User: The target is an AsnC family protein from Saccharopolyspora: MGLQALIGVFAAAGTTREALTALLTEQEEIARAWTTAGSADALALIHARDSDHLEQIILRLQRTKAVVHTRTQILLTELVSRG

The starting binder is a nanobody: QVQLVESGGGLVQAGGSLRLSCAASGNVSSIRDGGWYRQTPGSQRELVATILLRPNGKAGNTNYVDSVKGRFTISGDNAKNTVYLQMSSLKPEDTAVYYCNLLTINSGTMEYFQYWGQGTQVTVSS

Here is the predicted structure of the unmutated complex.
């Protein structure tokens, strides 16, 4: 059983939606991603095998020049699931 | 807020040495990665060296661009929030603005941050 996490991505000023989309699309572990209204520029749903894999994904994103800051929340028990 | 302060640049004769320092000021958790990049006019910023810092503050894995291997040494001190670049056997082609890059982690909030310095000029005269 792996880990699910939400990664908030904060991009450098001037990063286009196209550039952000391309970056996120390259990450195979991202199941879904959205732009958000509020603090983060994008929120990505990640599937990782374990905590080490999760950190590898985070670092791959964070080492991109366009990414200034990330904030990750590991998702634990799913409380509600509706279609 | 966090600022990176680079120091140690300047003018040096070919064959000489310089030591660059990059210190993070402000409320910084721990350094996870450090790096030095350089840029000449009209070119993109290029990687020079990177270092992973272990939790105990000792240097971990390092990586260097081929042109500086054996001449440059990157090191770090997480207790001082500082990364260094020791440059030896300097050549005129090493002339550039050198930029420090730090990646930090706040493990309590699972937040990673990336910071860039303003750059320091290194000029190597023949």

How does it sit?

Expert: Its CDR3 pairs with a target strand, backbone to backbone: binder Met110, Tyr112 and Gln114 bond to target Thr72, Thr70 and Val68. Along a target helix, Glu55 and Arg63 form salt bridges with binder Arg32 and Asp33. Numbering is sequential along each chain. All structures and binding effects here are computed, not measured. Each step edits the template, the best design so far.

User: Binder Leu52 grazes target Arg63, and Leu103 rests on target Leu59 and Gln62. With Leu52Ala and Leu103Ser, would the binder hold more firmly?

Expert: No, less firmly, by prediction. Ala52 has no lasting contact and Ser103 only skims those two partners, probably giving up useful nonpolar packing.

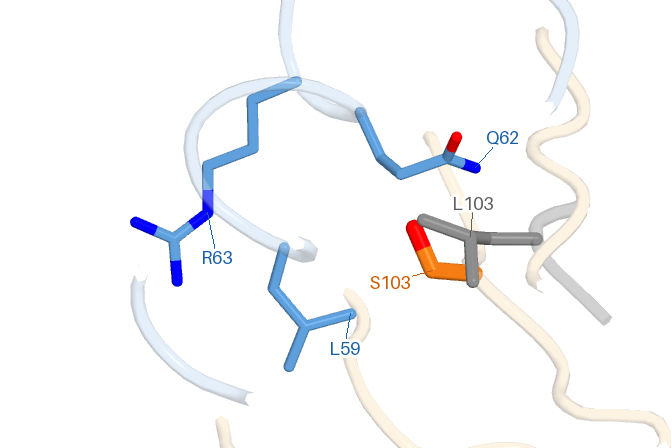
Leu103Ser near target Leu59, Gln62 and Arg63, with the old side chain gray, the new orange and target residues blue. Each close-up shows one of several predicted models, with close polar atoms joined by dashes; the text follows the consensus of the predictions, so the two can differ.

User: From those same leucines, is binding better or worse after Leu52Arg and Leu103Val?

Expert: Better in the model, so this becomes the template. Arg52 forms salt bridges with target Asp52 and Glu55 and lies against Leu59, while Val103 retains both packing partners. Matching the helix's negative charge likely helps.

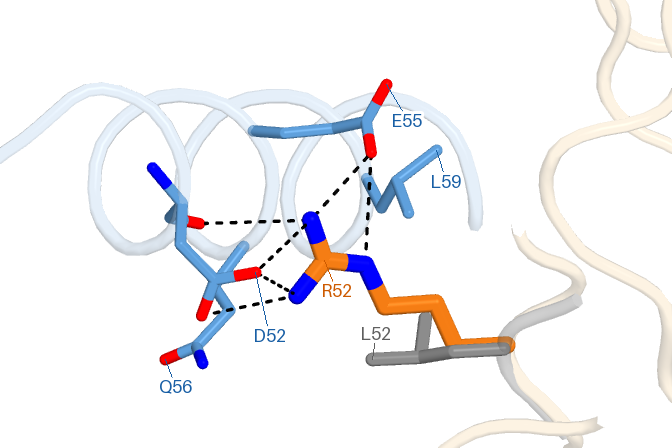
Leu52Arg near target Asp52, Glu55, Gln56 and Leu59, with the old binder overlaid on the new pose.

User: Binder Phe113 touches target His69, and Gln114 hydrogen-bonds to the target backbone at Gln62, Thr64 and Val67. Which binds more strongly, Phe113Leu with Gln114Phe or the template?

Expert: The template, by a wide predicted margin. No reliable pose emerges, perhaps because phenylalanine cannot supply those side-chain hydrogen bonds.

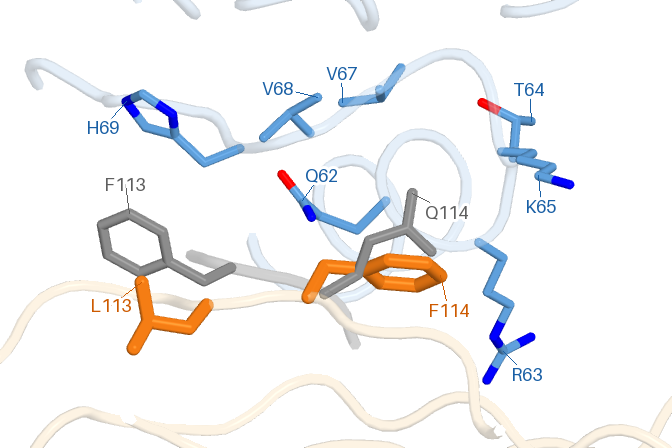
Gln114Phe and Phe113Leu overlaid on the earlier pose, near target Gln62, Thr64, Val67 and His69.

User: Binder Asp33 meets target Leu59 and Arg63, and Phe113 still touches target His69. Asp33Asn with Phe113Tyr would impair recognition: true?

Expert: Not true; predicted recognition improves, and both edits stay. Asn33 and Tyr113 keep their packing, and Gln114 gains contact with target Val68. The salt bridge goes, as does packing by binder Thr50 on target Arg63 and binder Tyr112 on target Gln62. These contacts don't explain the gain.

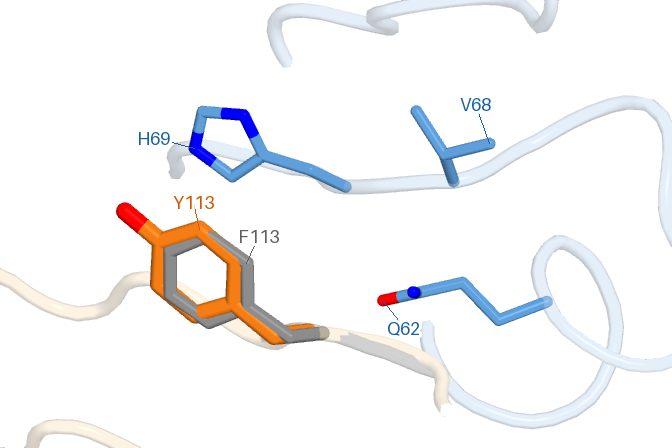
Phe113Tyr near target Gln62, Val68 and His69.

User: Binder Arg32 pairs with target Glu55, and Thr109 brushes target Arg71 and Thr72. Would Arg32Tyr and Thr109Arg tighten the hold?

Expert: No, the predicted hold is far weaker, with no dependable pose. Removing a positive charge beside an acid while adding one near target Arg71 may be responsible.

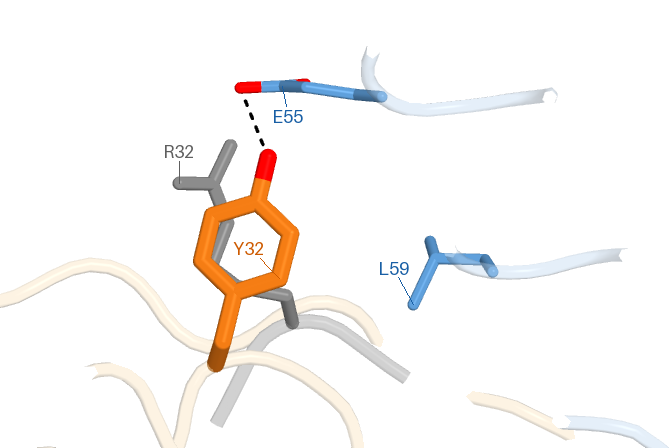
Arg32Tyr near target Glu55 and Leu59.

User: Binder Leu53 has no stable contact, while Gln114 bonds to the target backbone. Better or worse after Leu53Ile and Gln114Asn?

Expert: Better, as computed, giving a new template. Ile53 stays off the target. Asn114 keeps the bonds and adds packing against target Gln62. Binder Trp116 gains target Arg63 and Thr64, though binder Arg54 loses its bridge to target Asp52. The shorter amide may let the surfaces settle closer.

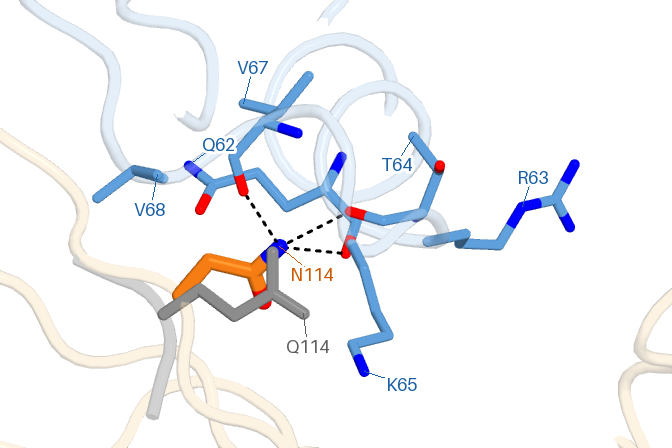
Gln114Asn near target Gln62, Thr64, Val67 and Val68.

User: Binder Arg32 and Tyr112 both engage target Glu55, and the tyrosine also covers target Ile58 and Leu59. How does Arg32Asn with Tyr112Met rank against the template?

Expert: The template is predicted to be much stronger. Asn32 offers Glu55 only a hydrogen bond, Met112 keeps the nonpolar partners but loses Glu55, and binder Arg52 leaves Leu59. A looser grip on that target glutamate is the likely cost.

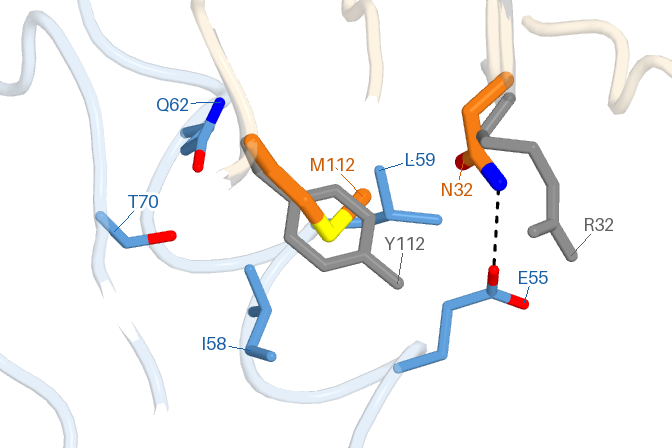
Tyr112Met and Arg32Asn near target Glu55, Ile58 and Leu59.

User: Binder Tyr113 leans on target His69, and Asn114 nestles against target Gln62 and Val68. Is it true that Tyr113Trp with Asn114His impairs recognition?

Expert: True, severely, in the prediction. Trp113 keeps its partner. His114 keeps the hydrogen bonds but shifts its packing from target Gln62 to Arg63, while binder Trp116 loses target Arg63 and Thor64. The larger side chains may crowd this corner.

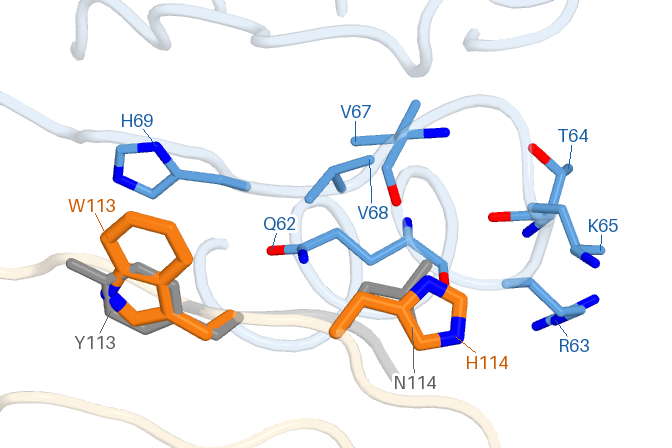
Asn114His and Tyr113Trp near target Gln62, Arg63, Val68 and His69.

User: Binder Arg54 and Ile105 make no lasting contact. Would Arg54Tyr and Ile105Leu give a firmer hold?

Expert: Yes, a firmer one is predicted, and both join the template. Tyr54 hydrogen-bonds to target Asp52, and Leu105 grazes target Glu55. The new bond plausibly helps, though neither edit is tested alone.

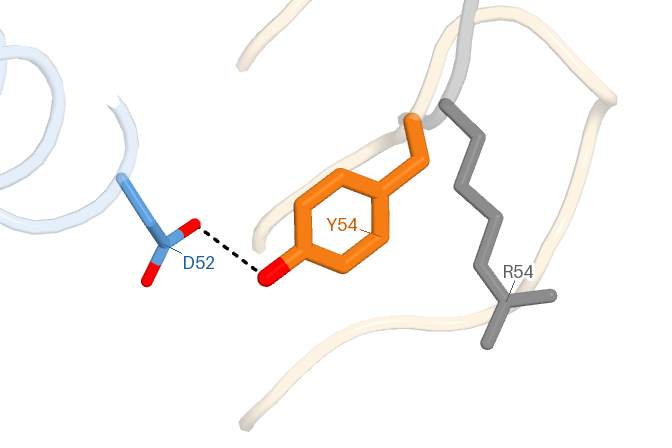
Arg54Tyr near target Asp52.

User: Binder Val103 sits on target Leu59 and Gln62, and Tyr113 on target His69. Does binding get better or worse with Val103Thr and Tyr113His?

Expert: Worse, the model suggests. His113 keeps its partner, but Thr103 loses target Gln62. Threonine is about valine's size, so, as with serine earlier, polarity may suit this spot poorly.

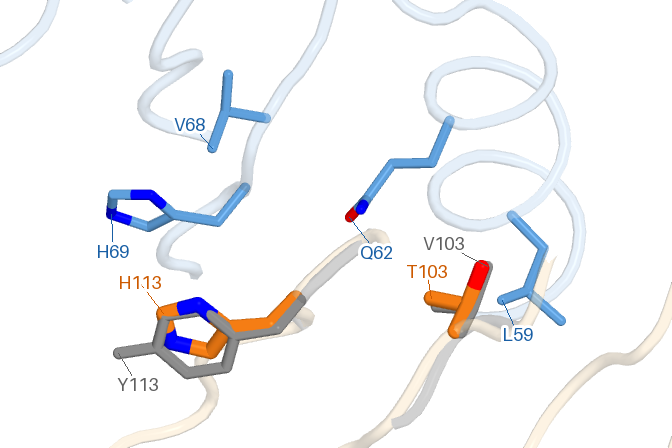
Tyr113His and Val103Thr near target Leu59, Gln62, Val68 and His69.

User: Binder Asn33 touches target Leu59, and Arg52 bridges target Asp52 and Glu55. Which is stronger, the template or Asn33Thr with Arg52Leu?

Expert: The template, by far, in the prediction. Thr33 still meets target Leu59, which Leu52 hardly reaches. The lost salt bridges probably outweigh new packing by binder Met110 and Tyr112 on target Ile74 and Gln62.

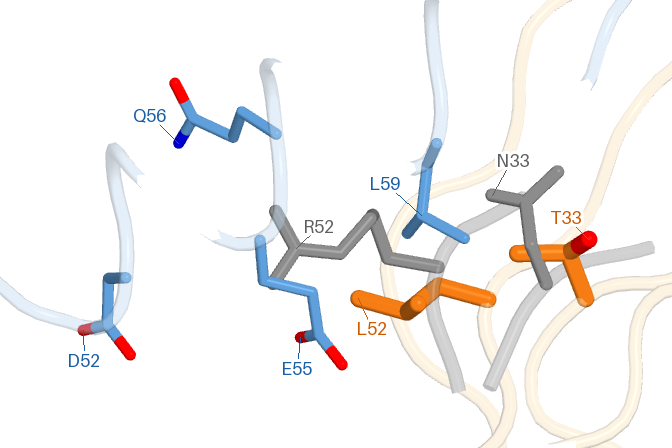
Arg52Leu and Asn33Thr near target Asp52, Glu55, Gln56 and Leu59.

User: Binder Arg52 and Tyr112 share target Glu55 and Leu59. Arg52His with Tyr112His would harm recognition: true?

Expert: True, modelled recognition suffers. His52 merely brushes those residues, and His112 keeps the bond to target Glu55 but loses Leu59. Histidine, shorter and mostly neutral, seems to lack the reach and charge needed.

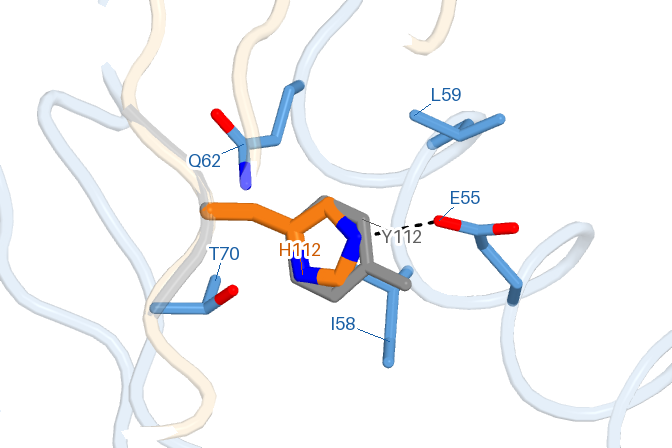
Tyr112His near target Glu55, Ile58 and Leu59.

User: Binder Asn33 rests on target Leu59, and Tyr112 bonds to target Glu55. Would Asn33Arg and Tyr112Phe hold on more firmly?

Expert: No, a looser hold is expected. Phe112 packs much as before but has no hydroxyl for that bond. Arg33 bonds to the target backbone at Leu59 and Gln62, yet approaches target Arg63, which loses contact with binder Leu47. Charge repulsion and the missing bond could both contribute.

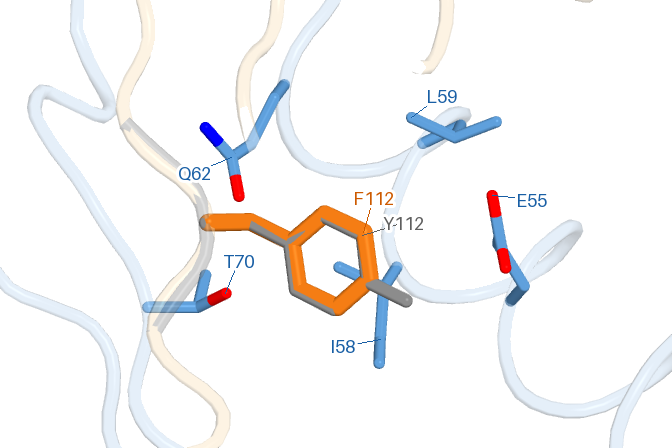
Tyr112Phe near target Glu55, Ile58 and Leu59.

User: Binder Glu111 lies against target His69 and Arg71, while Tyr112 spans the target's helix and strand. Better or worse after Glu111Gln and Tyr112Gln?

Expert: Far worse, by prediction, and the binder cannot be placed reliably. Losing the ring that covers target Ile58 and Leu59 is a plausible cause.

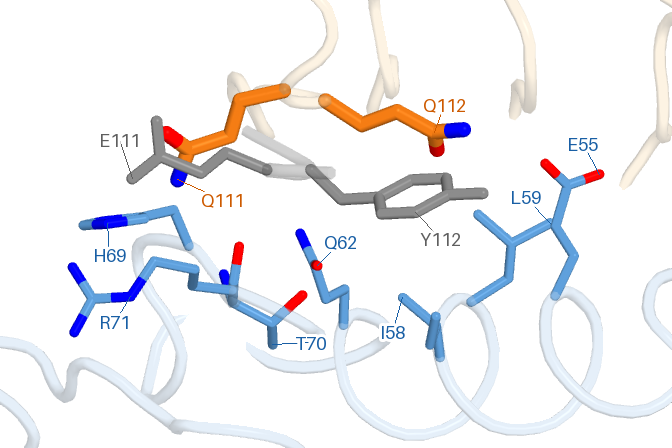
Tyr112Gln and Glu111Gln overlaid on the earlier pose, near target Glu55, Ile58, Leu59, His69 and Arg71.

User: Binder Arg32 pairs with target Glu55, and Tyr54 with target Asp52. Where does Arg32Lys with Tyr54Met rank?

Expert: Below the template in computed strength. Lys32 only skims target Glu55 and Leu59, and Met54 finds no steady partner. Both polar links vanish, suggesting that charge alone cannot replace arginine's reach and shape.

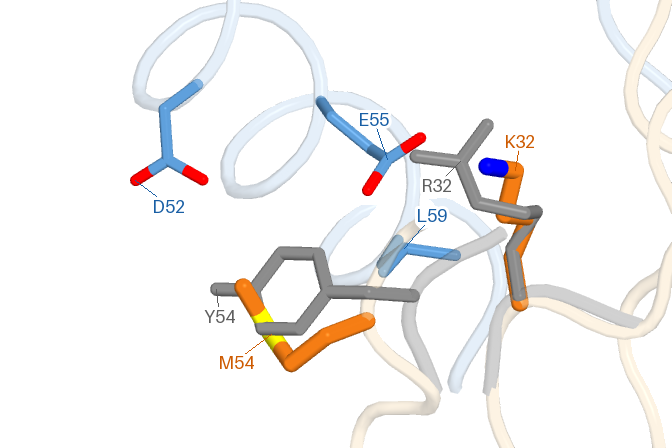
Arg32Lys and Tyr54Met near target Asp52, Glu55 and Leu59.

User: Binder Arg32 and Tyr112 both bond to target Glu55. Is it true that Arg32Ile with Tyr112Phe impairs recognition?

Expert: True, and the predicted loss is large. Ile32 scarcely reaches the helix, Phe112 packs only against target Ile58, and binder Arg52 loses target Asp52 and Leu59. Removing both bonds may loosen the whole patch.

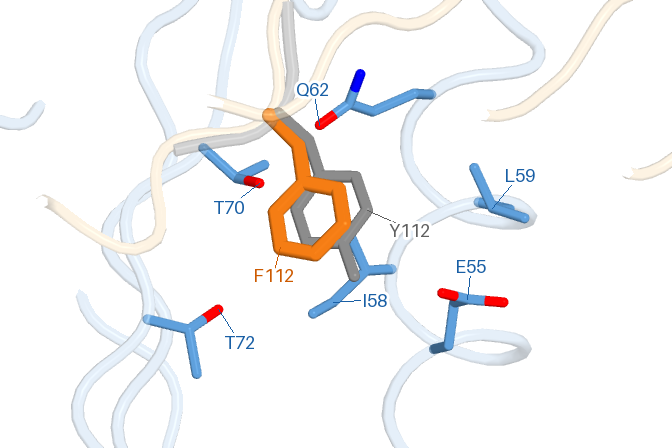
Tyr112Phe near target Glu55, Ile58, Leu59 and Thr70.

User: Binder Thr109 grazes target Arg71 and Thr72, and Tyr112 covers target Ile58 and Leu59. Would Thr109Val and Tyr112Arg strengthen the hold?

Expert: No, the computed hold is much weaker, without a trustworthy pose. Although target Glu55 is nearby, arginine probably substitutes poorly for a ring on that nonpolar surface.

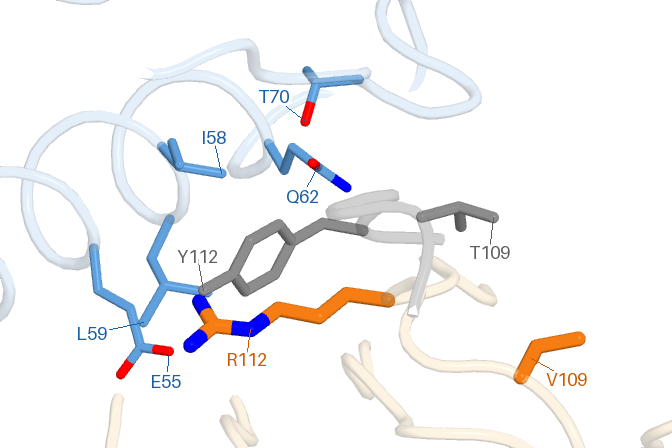
Tyr112Arg and Thr109Val overlaid on the earlier pose, near target Glu55, Ile58 and Leu59.

User: Binder Arg52 bridges target Asp52 and Glu55, and Asn114's amide bonds to the target backbone. Better or worse after Arg52Ala and Asn114Phe?

Expert: Much worse, as modelled. Ala52 loses contact, and Phe114 trades the amide's bonds for broader packing, including target Ile58, Leu61 and Val67. Target Gln62 bonds to binder Asn101 instead of Tyr112, and binder Trp116 leaves target Thr64. The added packing apparently cannot repay the lost polar links.

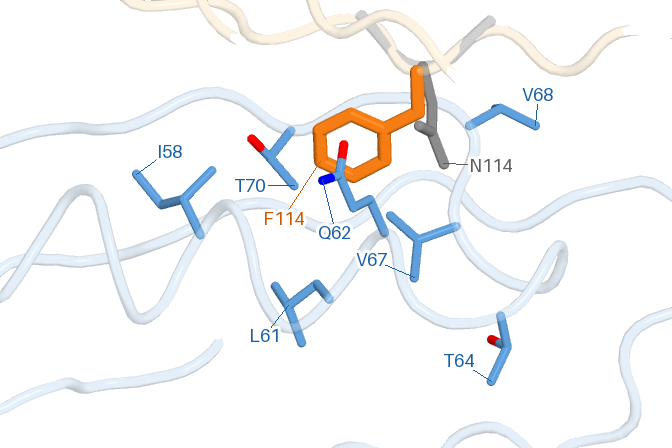
Asn114Phe near target Ile58, Leu61, Gln62, Val67 and Val68.

User: Which design is best overall?

Expert: The template carrying Asp33Asn, Leu52Arg, Leu53Ile, Arg54Tyr, Leu103Val, Ile105Leu, Phe113Tyr and Gln114Asn. Its modelled interface is confident, and it is predicted to bind far better than the start.

Its sequence is: QVQLVESGGGLVQAGGSLRLSCAASGNVSSIRNGGWYRQTPGSQRELVATIRIYPNGKAGNTNYVDSVKGRFTISGDNAKNTVYLQMSSLKPEDTAVYYCNLVTLNSGTMEYYNYWGQGTQVTVSS

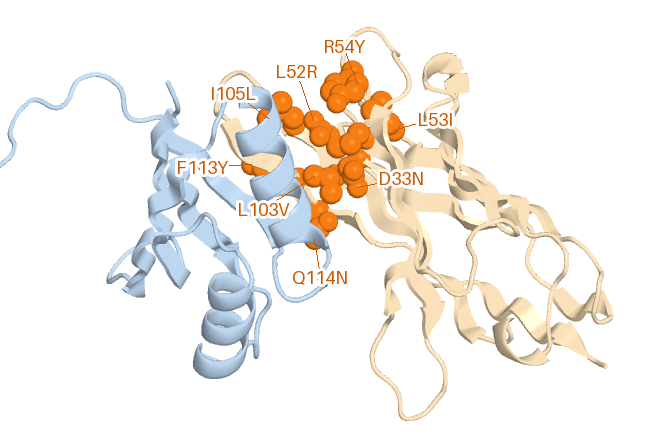
The final complex, with the target pale blue, the binder pale orange and changed side chains as orange spheres.

User: What does this target want from a binder?

Expert: The predictions favor a CDR3 paired with the target strand, with binder Tyr112 offering a ring to target Ile58 and Leu59 and a hydroxyl to Glu55. They favor binder Arg32, Arg52 and Tyr54 around target Glu55 and Asp52. Elsewhere on the binder, they prefer a short amide at 114 to bond with the target backbone, a compact nonpolar residue at 103, tyrosine at 113 and neutral asparagine at 33.

They disfavor replacing binder Tyr112 or either arginine, rings at 114, polar residues at 103, and added positive charge near target Arg63 or Arg71. Because the edits come in pairs, each single-position preference remains an inference.